# Designing a nanobody against glutathione S-transferase

The target is glutathione S-transferase from *Catellatospora methionotrophica*: MLIYKILLPSEWAALEQAGQFDGSPFDHASGFVHLSSRDQVAATALRVFGGEPELVVVAVDPRAVTETLRWEESRDRGVFPHVYGPLLRSAVVAVYRVAGAAAVDEALPR

The starting nanobody, numbered sequentially like the target: QVQLVESGGGSVQAGGSLRLSCAASGSISSFKVFGWYRQAPGKQRELVAAIHTDGRTAYADFVKGRFTISRDNAKNTVYLQMNSLKPEDTAVYYCKAVKLLNPRTFKREDYWGQGTQVTVSS

Predicted structure:
């Protein structure tokens, strides 16, 4: 079962350049990288990225982040995957360019 | 080794405004990010806003549009402007500073202030 990170196009470009994603400002302040399950990612995109004209959604194999992955309650929205470390490019198994938050659910496989 | 001191808390009626300050004993430009957290009675501490050393900001969805985080490097101070306050915003507000020890491993040190009480009456 894959987990997903929603990135801005500039964040994806920086990940490709550096070989890893080390977090958004919110991730850094939190101390972990915020990810979503397949069932959570569309709602998260609308809630957090509703104004963005383009998003990059990356799929991550949780086996690639086993040592840093924790599933934790987030403000009564349920249990979310948090990665306490960087996301390596090698952990990304698929990349989806999406024309805005409303298109995320249809762009991703079931 | 850096000390963080919050101020500006107090009591205000719903719809009012407060400005919190977080004064650092050293240069704030050496930290990767500053954050404001809050903790209401019986609840877990939650992040409300963050500001990165490169100037980017981020907000929790429950405060977006009402709160603004900013910083003044010359005064070594980070601010949280809180507008349109609601009773649900009642909490102790904490400043947090994050120093990256190793950018490749996400290893970090977190520094916390003592907190400042914000009370919003209906």
């Amino acid at each position: 079962m894959l987990i997903y990170k929603i990135l801005l196009p500039s964040e994806w470009a920086a990940l490709e350049q550096a070989g890893q994603f080390d977090g958004s400002p919110f991730d850094h302040a939190s101390g972990f990288v915020h990810l979503s399950s397949r069932d959570q990612v569309a709602a998260t995109a609308l809630r957090v990225f509703g104004g963005e004209p383009e998003l990059v959604v990356v799929a991550v194999d949780p086996r690639a982040v086993t040592e840093t992955l924790r599933w934790e309650e987030s403000r009564d929205r349920g249990v979310f995957p948090h990665v306490y470390g960087p996301l390596l490019r090698s952990a990304v198994v698929a990349v989806y360019r999406v024309a805005g938050a409303a298109a995320v659910d249809e762009a991703l496989p079931r | 080794q850096v000390q963080l001191v919050e101020s500006g808390g107090g009591s205000v009626q719903a719809g009012g405004s407060l400005r919190l300050s977080c004064a650092a004993s050293g240069s704030i430009s050496s930290f990767k990010v500053f954050g404001w957290y809050r903790q209401a009675p019986g609840k877990q501490r939650e992040l409300v806003a963050a500001i990165h050393t490169d100037g980017r900001t981020a907000y929790a969805d429950f405060v977006k549009g009402r709160f603004t985080i900013s910083r003044d490097n010359a005064k070594n101070t980070v601010y949280l402007q809180m507008n349109s306050l609601k009773p649900e915003d009642t909490a102790v507000y904490y400043c947090k500073a994050v120093k990256l020890l190793n950018p490749r491993t996400f290893k970090r040190e977190d520094y916390w202030g003592q907190g400042t009480q914000v009370t919003v009456s209906s």

All structures and binding outcomes here are computer predictions, not measurements.

## 1. Val33→Ile

Suppose Val33→Ile were present. Would the nanobody become a poorer binder? Yes, it is predicted to be poorer. In CDR1, Val33 rests against the target's His28 and Ala29. Isoleucine also reaches target Pro25, but the neighboring binder residue Lys32 loses His28. The extra bulk may disturb a close fit, so valine stays.

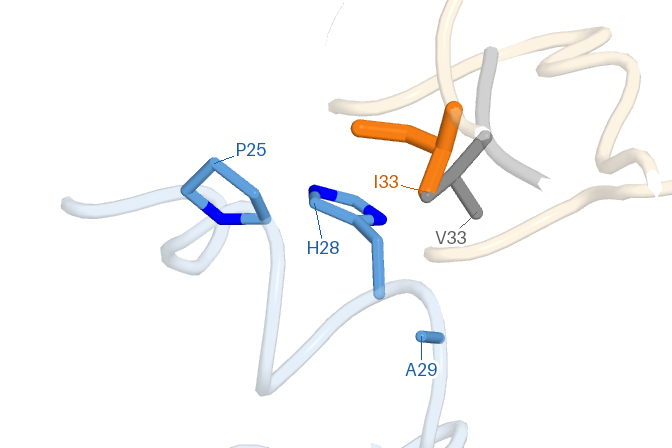
Val33→Ile near Pro25, His28 and Ala29, with the old side chain gray, the new one orange and target residues blue. The close-ups each come from a single predicted structure, whose polar contacts are dashed; only those that persist from model to model count as bonds in the text.

## 2. Thr105→Ile

Would Thr105→Ile disrupt binding? Yes, predicted binding suffers. This CDR3 threonine only grazes the target's Pro86, and isoleucine merely adds a brush with Tyr84. Such faint contacts do not explain the decline. Threonine is kept.

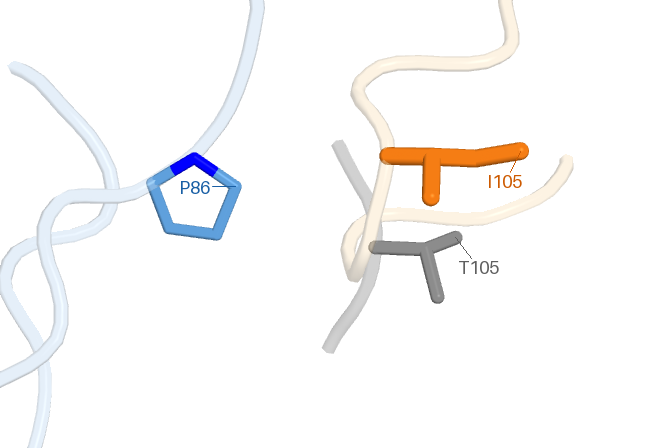
Thr105→Ile beside target Pro86.

## 3. His52→Ala + Phe106→Gly + Lys107→Glu

Is the His52→Ala + Phe106→Gly + Lys107→Glu variant predicted to bind more strongly? Yes, it appears to, and it becomes the current lead. In CDR2, alanine preserves histidine's contact with target Pro25. In CDR3, Phe106 lies against the target's Asp22, His28, Gly31, Phe32, Gly85 and Pro86, whereas glycine just skims Pro86. Position 107 has no lasting contact either way.

No single mutation can take the credit, but a well-connected aromatic ring proves dispensable in this combination.

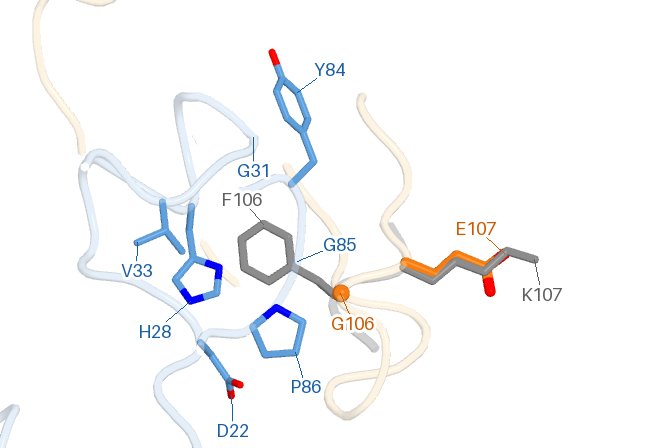
Phe106→Gly + Lys107→Glu, with target Asp22, His28, Gly31, Val33, Tyr84, Gly85 and Pro86.

## 4. Val33→Thr + Tyr59→Phe

Would Val33→Thr + Tyr59→Phe bind any differently from the current lead? Yes, more weakly in the model, so neither is kept. Threonine retains valine's contacts with target His28 and Ala29 and adds a hydrogen bond to His28. Position 59, in CDR2, grazes target Phe26 with or without its hydroxyl. Burying a polar group may cost more than the new bond repays, though either mutation could be responsible.

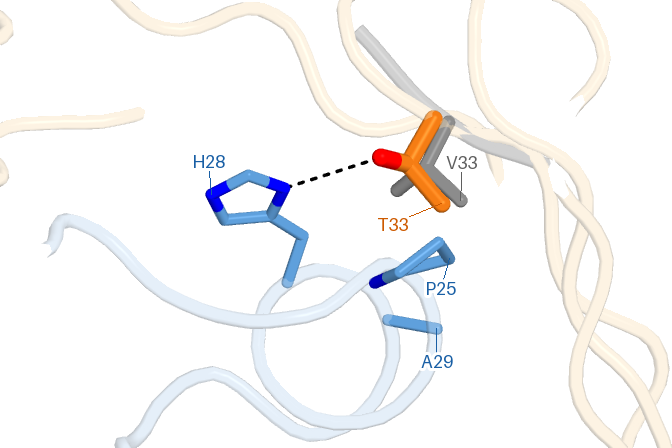
Val33→Thr beside target Pro25, His28 and Ala29.

## 5. Tyr59→Gln + Leu100→Gly

Suppose Tyr59→Gln + Leu100→Gly were present. Would this be a poorer binder? Yes, a far poorer one by prediction, and the lead stands. Before and after, position 59 only brushes target Phe26, and CDR3 position 100 only brushes His28. Yet the nanobody shifts. Its Leu101 gains target Gly31 and Phe32, while Lys96 loses its hydrogen bond to Ala29, Pro103 its bond to Gln20, and Arg108 its contact with Gly31. One or both replaced side chains may help hold the binder's shape.

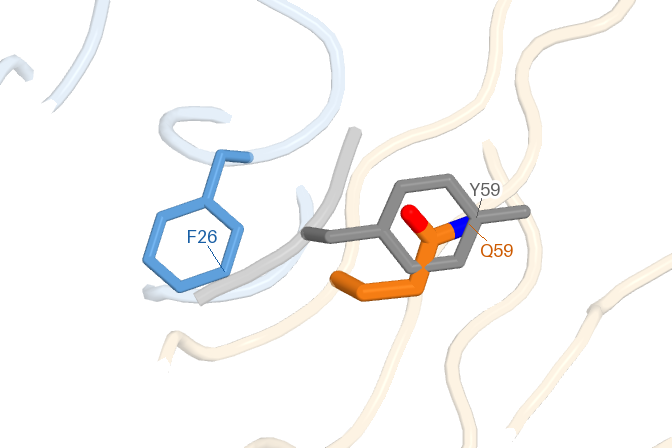
Tyr59→Gln beside target Phe26.

## 6. Pro103→Thr + Asp110→Ser

Would Pro103→Thr + Asp110→Ser disrupt binding? No, predicted binding improves, and this design becomes the current lead. Threonine keeps proline's backbone hydrogen bond to target Gln20, and position 110 still has no steady contact. The gains lie elsewhere in CDR3: Leu100 settles against target Asp22, and Arg108 forms hydrogen bonds to the Asp22 backbone and to His28. Either mutation, or both, may let the loop sit better.

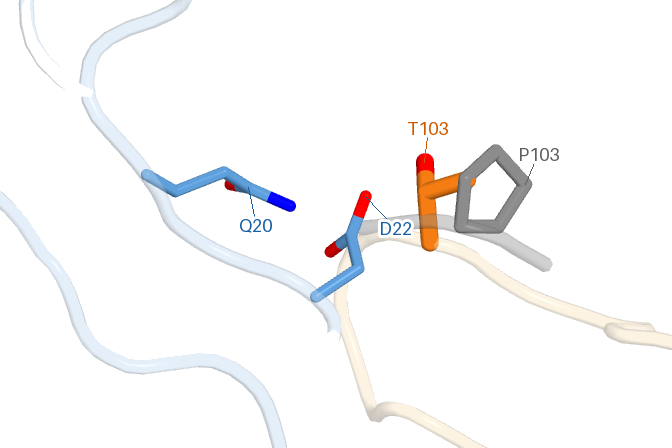
Pro103→Thr near target Gln20 and Asp22.

## 7. Arg56→Glu

Is the Arg56→Glu variant predicted to bind more strongly? No, it appears weaker, so arginine stays. In the current lead, this CDR2 arginine lies on target Pro25 and forms a salt bridge with Glu11. Glutamate keeps the Pro25 contact but puts a negative charge beside Glu11, probably turning attraction into repulsion. Binder Leu47 also loses target Ser30.

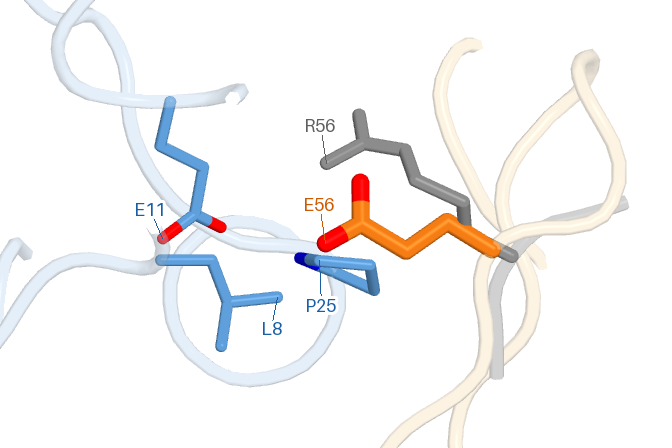
Arg56→Glu with target Leu8, Glu11 and Pro25.

## 8. Ala58→Gly

Would Ala58→Gly bind any differently from the current lead? Yes, it is expected to bind more strongly, and it takes over as lead. This CDR2 alanine presses on target Phe26, while glycine only skims Pro25 and Phe26. Binder Leu100 also leaves target Asp22. Lost contacts do not explain a gain, but removing the methyl may relieve crowding or free the backbone.

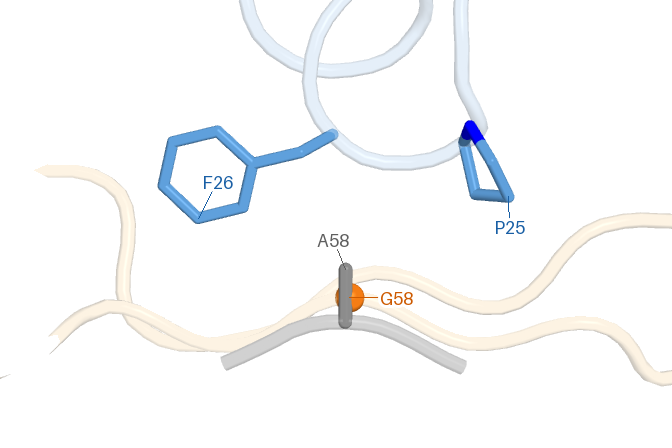
Ala58→Gly beside target Pro25 and Phe26.

## 9. Arg56→Tyr

Suppose Arg56→Tyr were present. Would the nanobody become a poorer binder? Yes, the model finds it poorer, and arginine again stays. Arg56 now lies on target Pro25 without the earlier salt bridge, and tyrosine hardly reaches that proline. Aromatic rings often stack well on proline, but a long, flexible, positive side chain seems to suit this spot better.

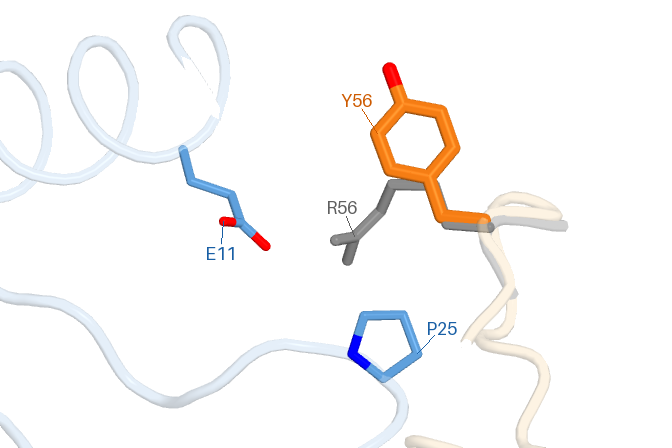
Arg56→Tyr with target Glu11 and Pro25.

## 10. Val33→Tyr + Gly58→Leu + Arg108→Asn

Would Val33→Tyr + Gly58→Leu + Arg108→Asn disrupt binding? Yes, severely in the prediction, and the lead is unchanged. The model cannot place this variant reliably, so its contacts are unknown. In the lead, Val33 fits against target Pro25, His28 and Ala29, Gly58 skims Pro25 and Phe26, and Arg108 hydrogen-bonds to His28 and the backbones of Asp22 and Gly31. Tyrosine and leucine could crowd the interface, and asparagine is probably too short to replace arginine.

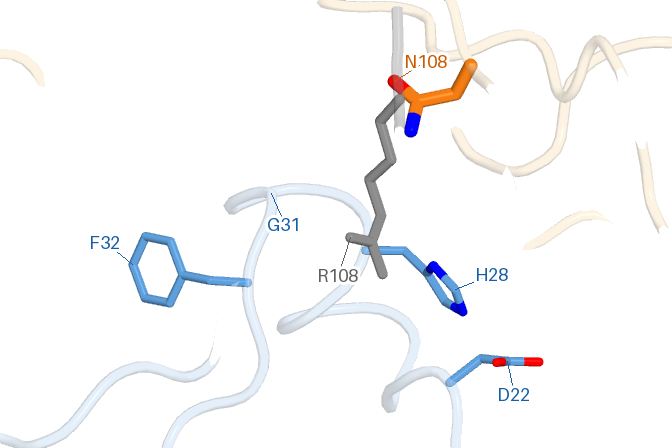
Arg108→Asn laid onto the earlier design's pose, with target Asp22, His28, Gly31 and Phe32.

## 11. Gly35→Ser + Gly58→Asp + Leu100→Tyr

Is the Gly35→Ser + Gly58→Asp + Leu100→Tyr variant predicted to bind more strongly? No, it appears far weaker and is dropped. In CDR1, Ser35 grazes target Ala29 as glycine does. Asp58 rests on target Pro25 and Phe26 and hydrogen-bonds to Ser24 and the Phe26 backbone. Tyr100 turns a light touch on target His28 into close contact and a hydrogen bond.

Binder Ala50 gains target Phe26, but Leu47, Ala52 and Ala60 lose Ser30, Pro25 and Phe26 respectively. The new bonds may come at the expense of the surrounding fit.

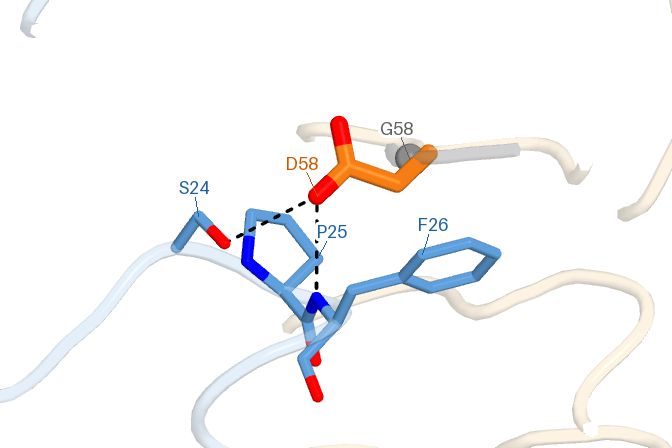
Gly58→Asp with target Ser24, Pro25 and Phe26.

## 12. Gly35→Arg + Tyr59→Ser + Thr103→Asn

Would Gly35→Arg + Tyr59→Ser + Thr103→Asn bind any differently from the current lead? Yes, far more weakly by prediction, with no dependable placement on the target. In the lead, which stands, Gly35 skims target Ala29, Tyr59 brushes Phe26, and Thr103 bonds to Gln20 through its backbone. Arginine may find no room beside Ala29, though the other mutations could contribute.

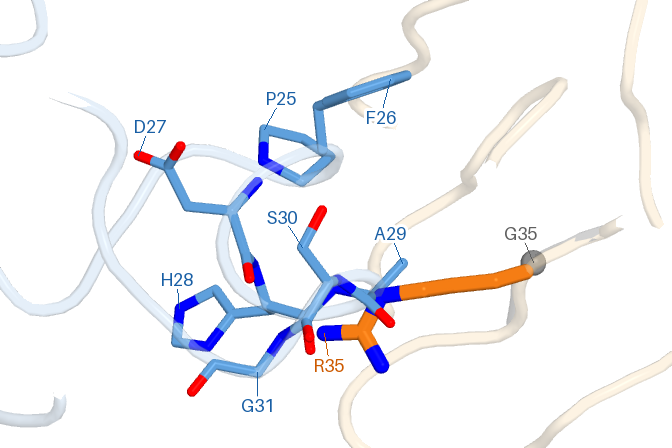
Gly35→Arg laid onto the earlier design's pose, with the target stretch from Pro25 to Gly31.

## 13. Val33→Gly + Gly58→Pro + Gly106→Asp

Suppose Val33→Gly + Gly58→Pro + Gly106→Asp were present. Would this be a poorer binder? Yes, it is predicted to be much poorer and is set aside. Its position on the target is uncertain. Glycine removes the side chain that meets target Pro25, His28 and Ala29, proline constrains the backbone near Phe26, and aspartate adds charge where Gly106 skims Gly85 and Pro86. Any of these could matter.

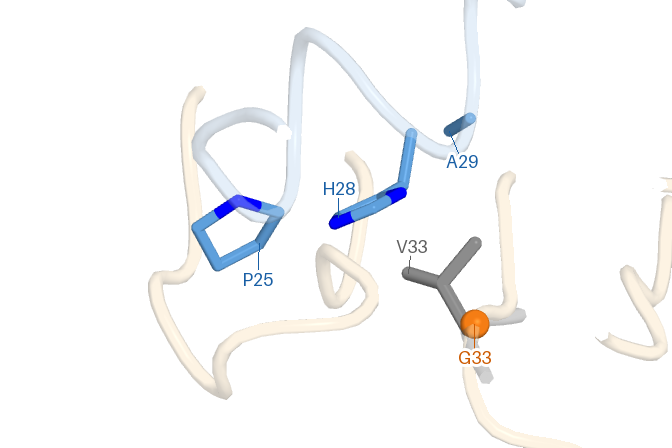
Val33→Gly laid onto the earlier design's pose, with target Pro25, His28 and Ala29.

## 14. Gly35→Leu + Arg104→Leu

Would Gly35→Leu + Arg104→Leu disrupt binding? Yes, computed binding falls sharply, so both are rejected. CDR3 position 104 only grazes target Pro86 either way. Leu35 presses on target Ala29, which glycine merely skims, while binder Val33 loses that alanine and Tyr37 loses its hydrogen bond to it. Binder Val98 and Leu100 gain target His28 and Asp22, apparently without compensating. Leucine may wedge Ala29 away from its partners.

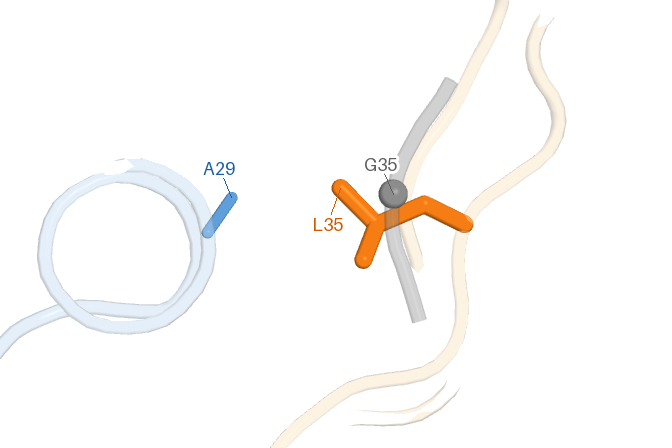
Gly35→Leu beside target Ala29.

## 15. Leu100→Ile + Arg104→Tyr

Is the Leu100→Ile + Arg104→Tyr variant predicted to bind more strongly? No, it appears weaker, and the lead holds. Old and new side chains alike make only glancing contact, position 100 with target His28 and position 104 with Pro86. The contacts offer no explanation.

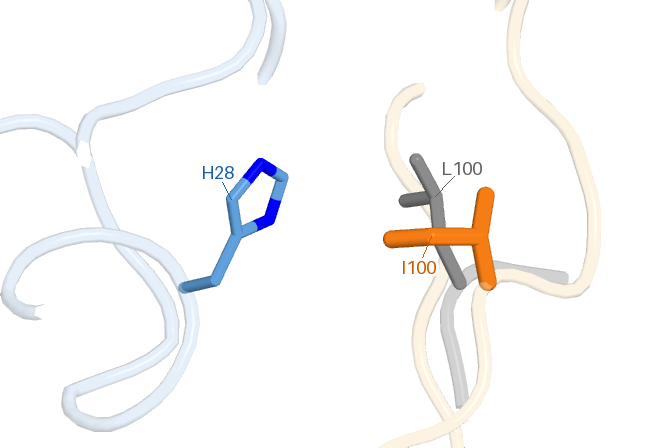
Leu100→Ile beside target His28.

## 16. Arg56→Ser + Thr103→Pro

Would Arg56→Ser + Thr103→Pro bind any differently from the current lead? Yes, more weakly in the model, so neither is adopted. Serine scarcely reaches target Pro25, where arginine rests, while the restored proline keeps the backbone bond to target Gln20. Losing arginine fits the earlier declines at position 56, but proline may share the cost.

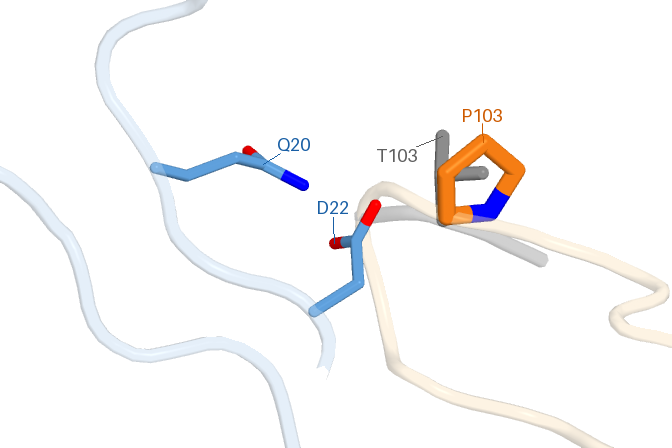
Thr103→Pro near target Gln20 and Asp22.

## What this target wants

The best design is design 8, carrying His52→Ala + Ala58→Gly + Pro103→Thr + Phe106→Gly + Lys107→Glu + Asp110→Ser. It has a confidently modelled interface and is predicted to bind far better than the start.

Its sequence: QVQLVESGGGSVQAGGSLRLSCAASGSISSFKVFGWYRQAPGKQRELVAAIATDGRTGYADFVKGRFTISRDNAKNTVYLQMNSLKPEDTAVYYCKAVKLLNTRTGERESYWGQGTQVTVSS

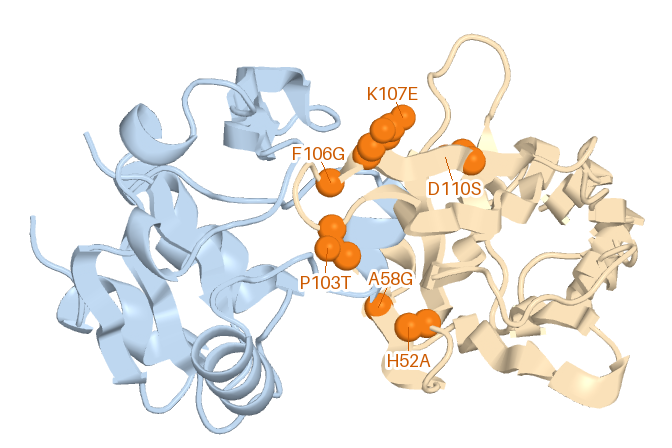
The final complex, with the target pale blue, the binder pale orange and side chains that differ from the start as orange spheres.

The predictions favor a close fit around the target's helical Pro25, Phe26, His28 and Ala29. On the binder, that means a compact, nonpolar Val33 and a long, positive Arg56, supported by Lys32, Leu47 and alanines at 50, 52 and 60. Glycine is favored at 58 and probably at 35, although 35 never changes alone.

Binder Tyr37 and Lys96 hydrogen-bond to the target's Ala29 backbone, Thr103 bonds to Gln20, and Arg108 spans Asp22, His28 and Gly31. In the framework, acidic Glu46 pairs with target Arg75, and Asp61 with Arg47 and Arg77, though neither binder residue is varied.

The predictions argue against bulk at binder positions 33, 35 and 58, and against negative charge near target Glu11. They also urge caution with Tyr59, Leu100, Arg104 and Thr105, despite their light contacts. They favor leaving the target's helix room over adding contacts that displace existing ones.